Designing a minibinder against TsaE

The target is the tRNA threonylcarbamoyladenosine biosynthesis protein TsaE from Actinomycetota.

Target sequence: MVIEIIASSLSDTHQTAESVAEIVKSGDLILLVGDLGAGKTAFTQGFGASLGVKEAITSPTFTLARTYQGTLEIHHLDVYRIDQIEEVRDLALPELFEGNSVTLIEWGDQIISALPKDHLEISFEYGEADNARVITISANGSSWNSRMPDLIQKLEIKGLSKC

Starting minibinder: QSLREMVAAVLIILFDYAVEMKKQAKSPEAFRRFLERLQDLLYEFIDSEGSISVEEMRRRIEELYNEQ

In silico complex, binder last:
Amino acid sequence: MVIEIIASSLSDTHQTAESVAEIVKSGDLILLVGDLGAGKTAFTQGFGASLGVKEAITSPTFTLARTYQGTLEIHHLDVYRIDQIEEVRDLALPELFEGNSVTLIEWGDQIISALPKDHLEISFEYGEADNARVITISANGSSWNSRMPDLIQKLEIKGLSKC
Amino acid sequence: QSLREMVAAVLIILFDYAVEMKKQAKSPEAFRRFLERLQDLLYEFIDSEGSISVEEMRRRIEELYNEQ
């Protein structure tokens, strides 16, 4: 199932992120796809705020991942910011998945269309107006697809989706 | 395809299988062991400096997943 949103402002991106945060579950994977500045970090900021994160959320740096504490722990990764491949050795998979956490991965293009399992993909594109973004939400796997009706309803209440 | 792009693809594949395994693992201990083995595959991929393809890594990760 796929949802398309025209975000006319930063507030629209934050409200979209709030709607996703209201349906997120421990163990979820969310892929944020788009060019630098297209809205991925703004989405992450709104998502974190909705889960009660108090600290400033910025794009990950040298360590590949940043972790924030909200009602769920948030692992925020940006794989395009890897300067040296050896940095990946610092990623401890058991620590990322054994708690009550959600993982957000920023990715720069759409070469991952063949992923086989279970994730939400959120792509960000520039729209025609100066501050407009086109946000496309794609559910992959039965768990996310079963939650998409609730997501659509939450977006409609905020005036962001009519489908 | 750059080595950075290969690493990104492998990481996303690893995470996707880890999410699915968390739902079906027989115990927390079984899940932790699966994650440790995924970590070992990631190290092997990094050590290979690109000589192991993304598709071969997908095959190995899937094989590990199906062994559980």

All structures and binding effects described here come from computation, with nothing measured.

The first design makes the replacements I12V and F31N. I12, in the binder's first helix, lies against the target's L31, I105, W107, I112 and L115, while F31, in the second helix, meets target F97. Predicted binding is about the same, so the starting sequence remains the working design, the one each new design is built from and compared with. Valine keeps only W107 and asparagine scarcely reaches F97, suggesting that neither site needs its full bulk.

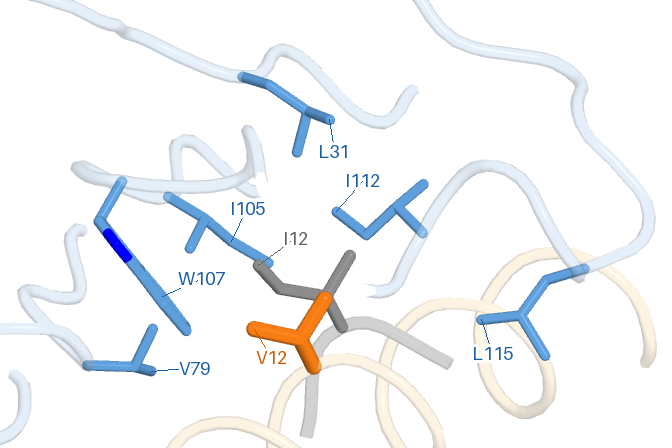
I12V among target L31, I105, W107, I112 and L115, with the old side chain gray, the new one orange and the target's residues blue. Only one of the repeated predictions is pictured each time, with dashes for its possible hydrogen bonds; the description keeps to bonds found in a majority of the models.

Next come R4V and K23N in the first helix. R4 touches target Y80 and hydrogen-bonds to the backbone of I82, and K23 forms a salt bridge with target D118. The modelled interface holds about level, and neither replacement is kept. Both bonds disappear, so they probably contribute little, as is common where water competes for polar groups.

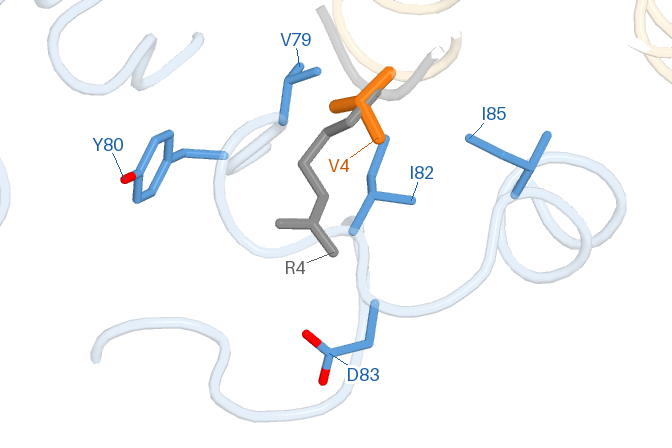
R4V near target V79, Y80, I82 and I85.

A8G changes a first-helix alanine resting on target V79 and W107, and R58Q changes a third-helix arginine that grazes the target's A114 to P116 loop. This design is predicted to bind better and becomes the working design. Glycine makes little contact, but Q58 settles against A114, and binder Y17 gains a hydrogen bond to the backbone of target L115. Smaller side chains may let the binder seat differently, though neither replacement can be credited alone.

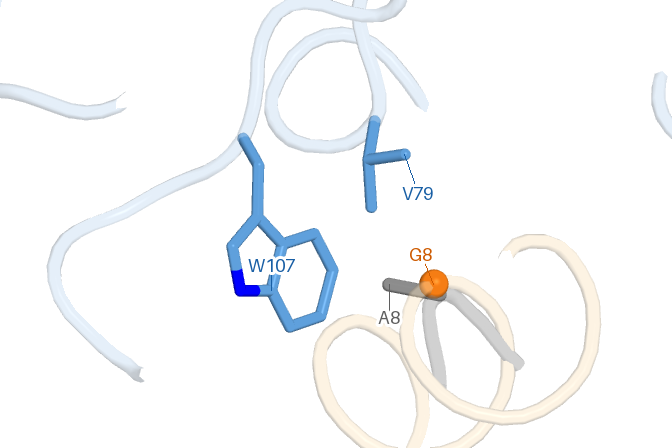
A8G beside target V79 and W107.

The next pair is E20A and E36D. Binder E20 touches target P116 and lies near the like-charged D118, while E36, in the second helix, only brushes target P94. Predicted binding is essentially unchanged, and both are set aside. Alanine removes the charge but also the P116 contact, effects that may cancel. D36 remains peripheral.

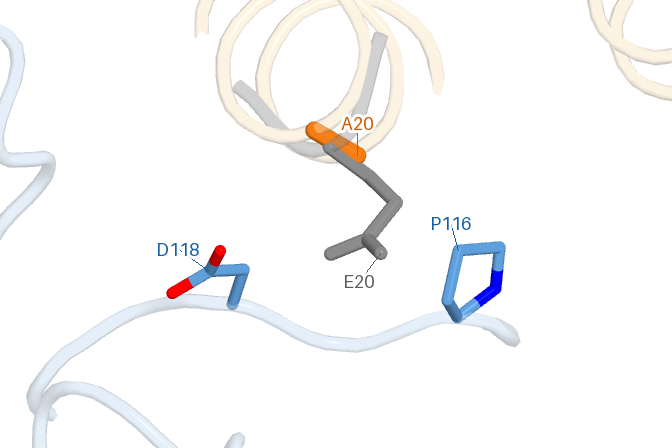
E20A near target P116 and D118.

F15R is combined with E20M, again replacing the glutamate beside D118. F15, midway along the first helix, sits among the target's L29, L93, L96, F97, T103 and I105. The modelled interface is about as good as before, and the working design stands. Arginine retains L29 and F97 and hydrogen-bonds to the backbone of target G27 and D28, while methionine finds no lasting partner. The new bonds may compensate for the lost hydrophobic contact.

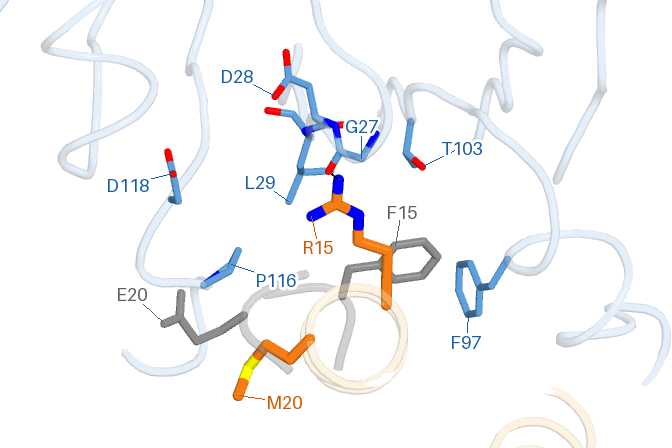
F15R and E20M with target G27, D28, L29, F97, P116 and D118.

L11F enlarges a first-helix leucine touching target L91, and D47Q replaces a second-helix aspartate that forms a salt bridge with target R89. The design is predicted to bind worse and is discarded. The ring additionally reaches target L77 and I105, but Q47 loses R89. Either the missing bridge or an awkward fit of the ring could be responsible.

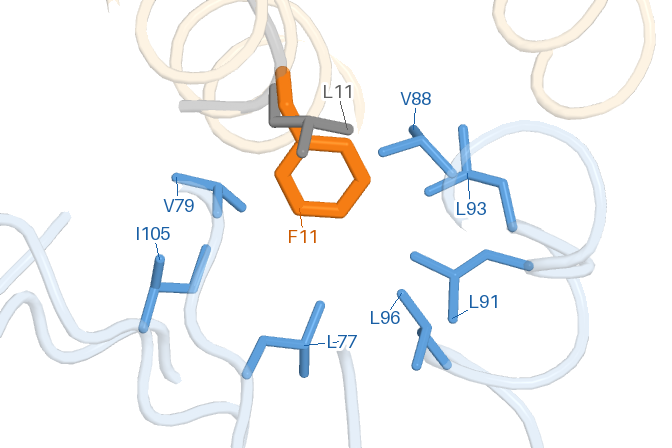
L11F among target L77, V88, L91 and I105.

In the design carrying V19Q and L42F, the original binder valine touches target F97 and D118, and the second-helix leucine touches target V88. The modelled interface deteriorates, so both are dropped. Q19 hydrogen-bonds to the backbone of target G27 and F42 still meets V88, but binder F15 loses target L93 and L96. The larger side chains may disturb neighbouring contacts.

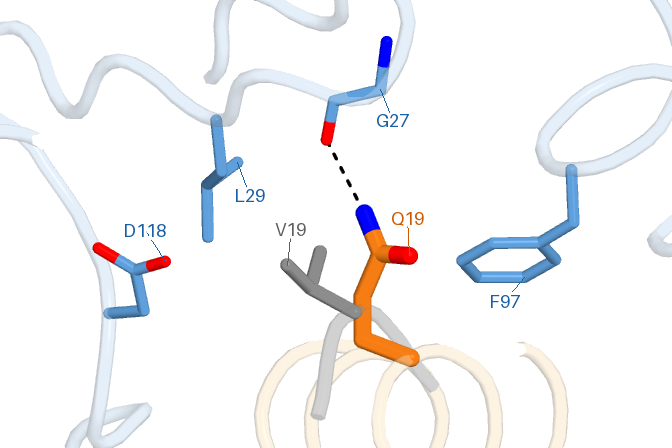
V19Q near target G27, F97 and D118.

I12F and D47Y introduce aromatic rings where the binder touches target L31, W107 and I112 and where it pairs with R89. Predicted binding worsens, and the working design stays. F12 spreads to target L29, P116 and H119, while binder D16 loses its hydrogen bond to H119 and Y17 its bond to L115. Y47 touches R89 without a salt bridge. Crowding at position 12 and the lost charge pair are both plausible causes.

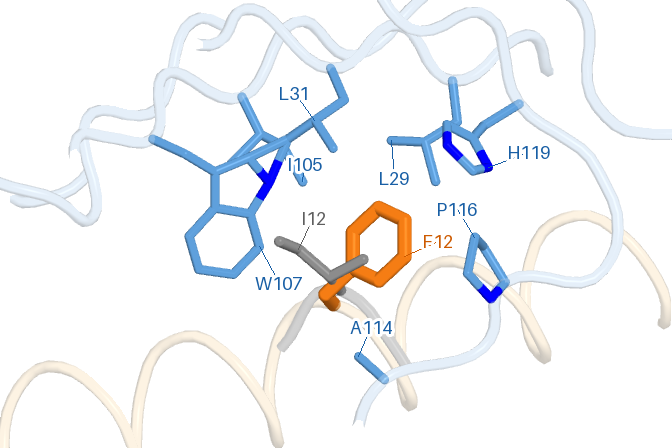
I12F among target L29, L31, W107, P116 and H119.

Y17K and Q39E replace two binder residues that bond to the target's backbone: Y17 to L115, while lying against P116, and Q39, from the second helix, to L91 and L93. This pair is predicted to bind worse and is not retained. Lysine makes no stable contact, and glutamate keeps the L93 bond but loses the one to L91. Unlike glutamine, a charged glutamate side chain cannot donate a hydrogen bond, which may explain part of the loss.

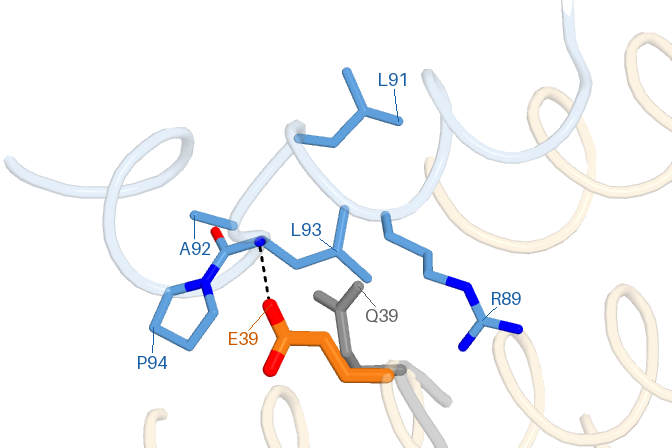
Q39E beside target L91, L93 and P94.

L14Q alters a first-helix leucine that just reaches target L93, and V19Q again replaces the valine against F97 and D118. The modelled interface deteriorates, leaving the working design in place. Q14 stays marginal and Q19 again bonds to G27. Both V19Q designs lose the bond from binder D16 to the backbone of target D118, which casts suspicion on that replacement without isolating it.

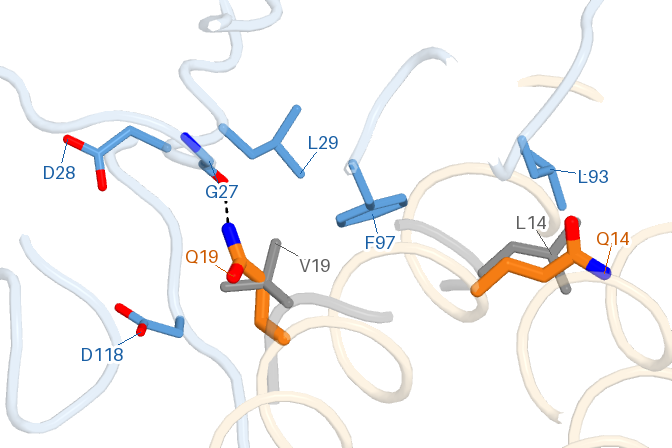
V19Q and L14Q with target G27, L93, F97 and D118.

R4Q and F31Y replace binder residues touching, respectively, target V79 and Y80 and target F97. There is no clear change in predicted binding, and neither is adopted. Q4 hydrogen-bonds to the backbone of target I82, and Y31 keeps F97 while adding E98. Both positions again appear tolerant.

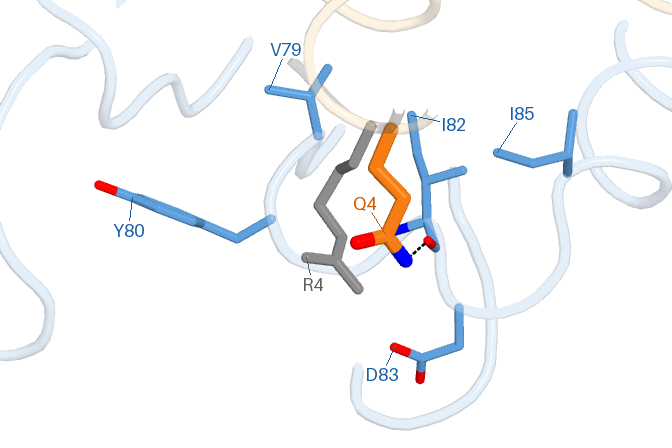
R4Q near target V79, Y80 and I82.

F31L and L38V shrink two second-helix residues, one against target F97 and the other at the fringe of target L93. The design is predicted to bind worse and is left behind. The new leucine loses steady contact, while V38 now touches L93. Since asparagine was tolerated at position 31, the contacts do not readily explain this result.

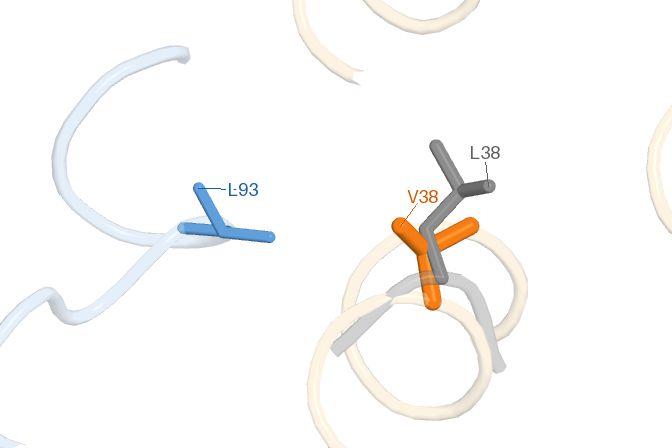
L38V beside target L93.

L11F, at the leucine against target L91, now accompanies L35A, at a second-helix leucine covering target L93, P94 and F97. The modelled interface deteriorates, and the pair is dropped. F11 adds target L77, but alanine keeps only P94. Uncovering that hydrophobic patch is probably costly, although the ring at position 11 is also suspect, having appeared in an earlier weaker prediction.

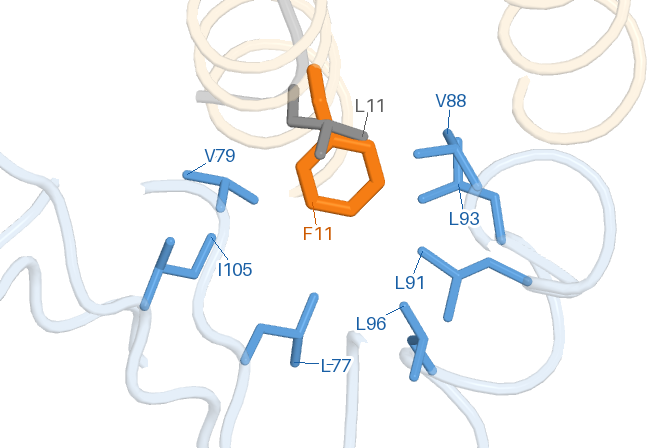
L11F among target L77, V88, L91 and L93.

L11Q makes the same leucine polar, while R32K changes a second-helix arginine that touches target P94 and forms a salt bridge with E98. This design is predicted to bind far worse and is discarded. Q11 meets target V88 instead of L91, and K32 keeps P94 but loses the bridge. Placing an amide in hydrophobic surroundings is a likely cost, with the lost bridge possibly adding to it.

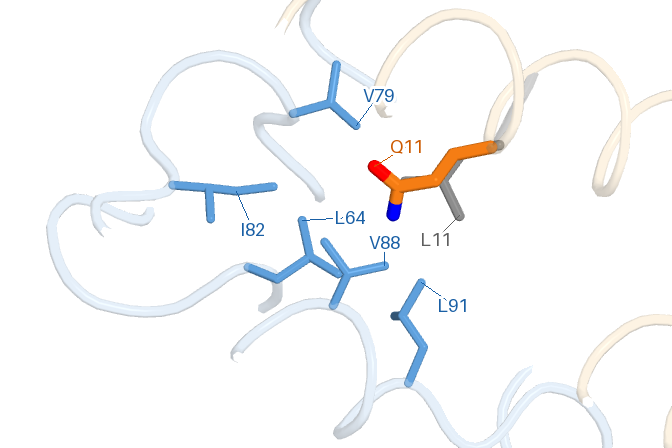
L11Q near target V79, V88 and L91.

I13S replaces a first-helix isoleucine against target I112 and A114, and E20Q replaces the glutamate beside P116 and D118. The modelled interface improves, and this becomes the working design. Serine only skims A114, while Q20 keeps P116 and hydrogen-bonds to D118. An amide can turn repulsion into attraction here, which alanine and methionine could not, though I13S may share the credit.

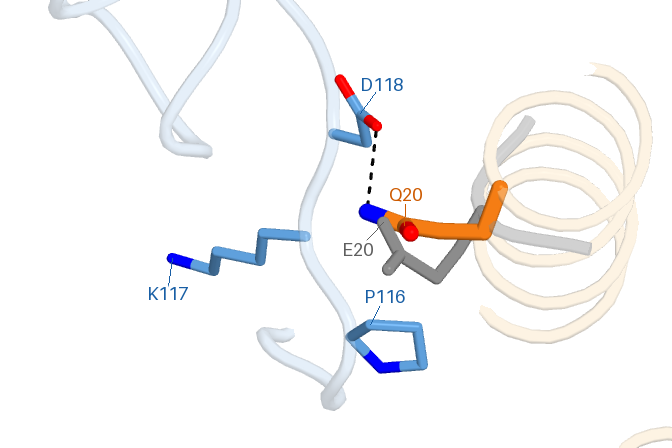
E20Q with target P116, K117 and D118.

The next replacements are D16Y and Q39G. Binder D16 touches target P116 and K117 and hydrogen-bonds to H119 and the backbone of D118, while Q39 bonds to the backbone of L91 and L93. Predicted binding is far worse, and neither is kept. Tyrosine rests on P116 and D118 without those bonds, and glycine hardly reaches L93. The design probably suffers from losing polar anchors on both helices.

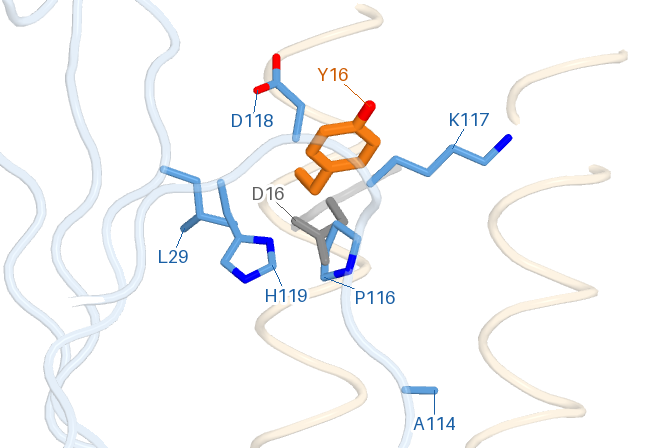
D16Y near target P116, K117, D118 and H119.

D16V replaces the same hydrogen-bonding aspartate, and L35F enlarges the leucine on target P94 and F97. The modelled interface deteriorates sharply, so the working design stands. F35 keeps those contacts and adds target L93, whereas V16 touches target L29 and K117 but makes no hydrogen bonds. Large losses with both D16 replacements suggest that hydrophobic contact cannot substitute for its bonds.

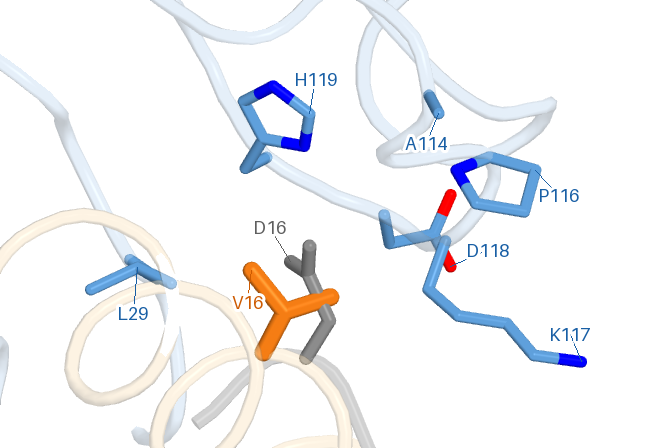
D16V near target L29, K117, D118 and H119.

The best design overall carries A8G, I13S, E20Q and R58Q. It has a confidently modelled interface and is predicted to bind far better than the start.

Final minibinder: QSLREMVGAVLISLFDYAVQMKKQAKSPEAFRRFLERLQDLLYEFIDSEGSISVEEMQRRIEELYNEQ

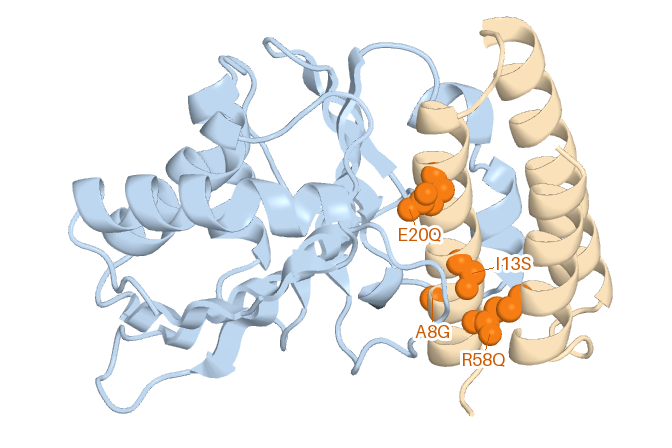
The whole final complex, with the target pale blue, the binder pale orange and side chains that differ from the start as orange spheres.

Because replacements came in pairs, the lessons for single positions are inferences. The predictions favor a hydrophobic centre of moderate bulk: binder L11 against target V88 and L91, isoleucine or valine at 12, V19 beside it on the first helix, and L35 and L42 on the second. F15 fills the patch around target L29, L93 and F97, although arginine is tolerated there. Around this centre they favor precise polar partners: D16 for target H119 and the D118 backbone, Y17 for the L115 backbone, Q39 for the L91 and L93 backbone, and a neutral amide at 20 facing D118. They also favor keeping the charge pairs of binder R32 with target E98 and binder D47 with target R89.

Small residues at 8 and 13 and glutamine at 58 accompany the predicted gains, while positions 4, 23 and 36 appear permissive. The predictions weigh against aromatic rings at 11 and 12, glutamine at 11 or 19, and above all exchanging the hydrogen bonds of D16 for hydrophobic bulk.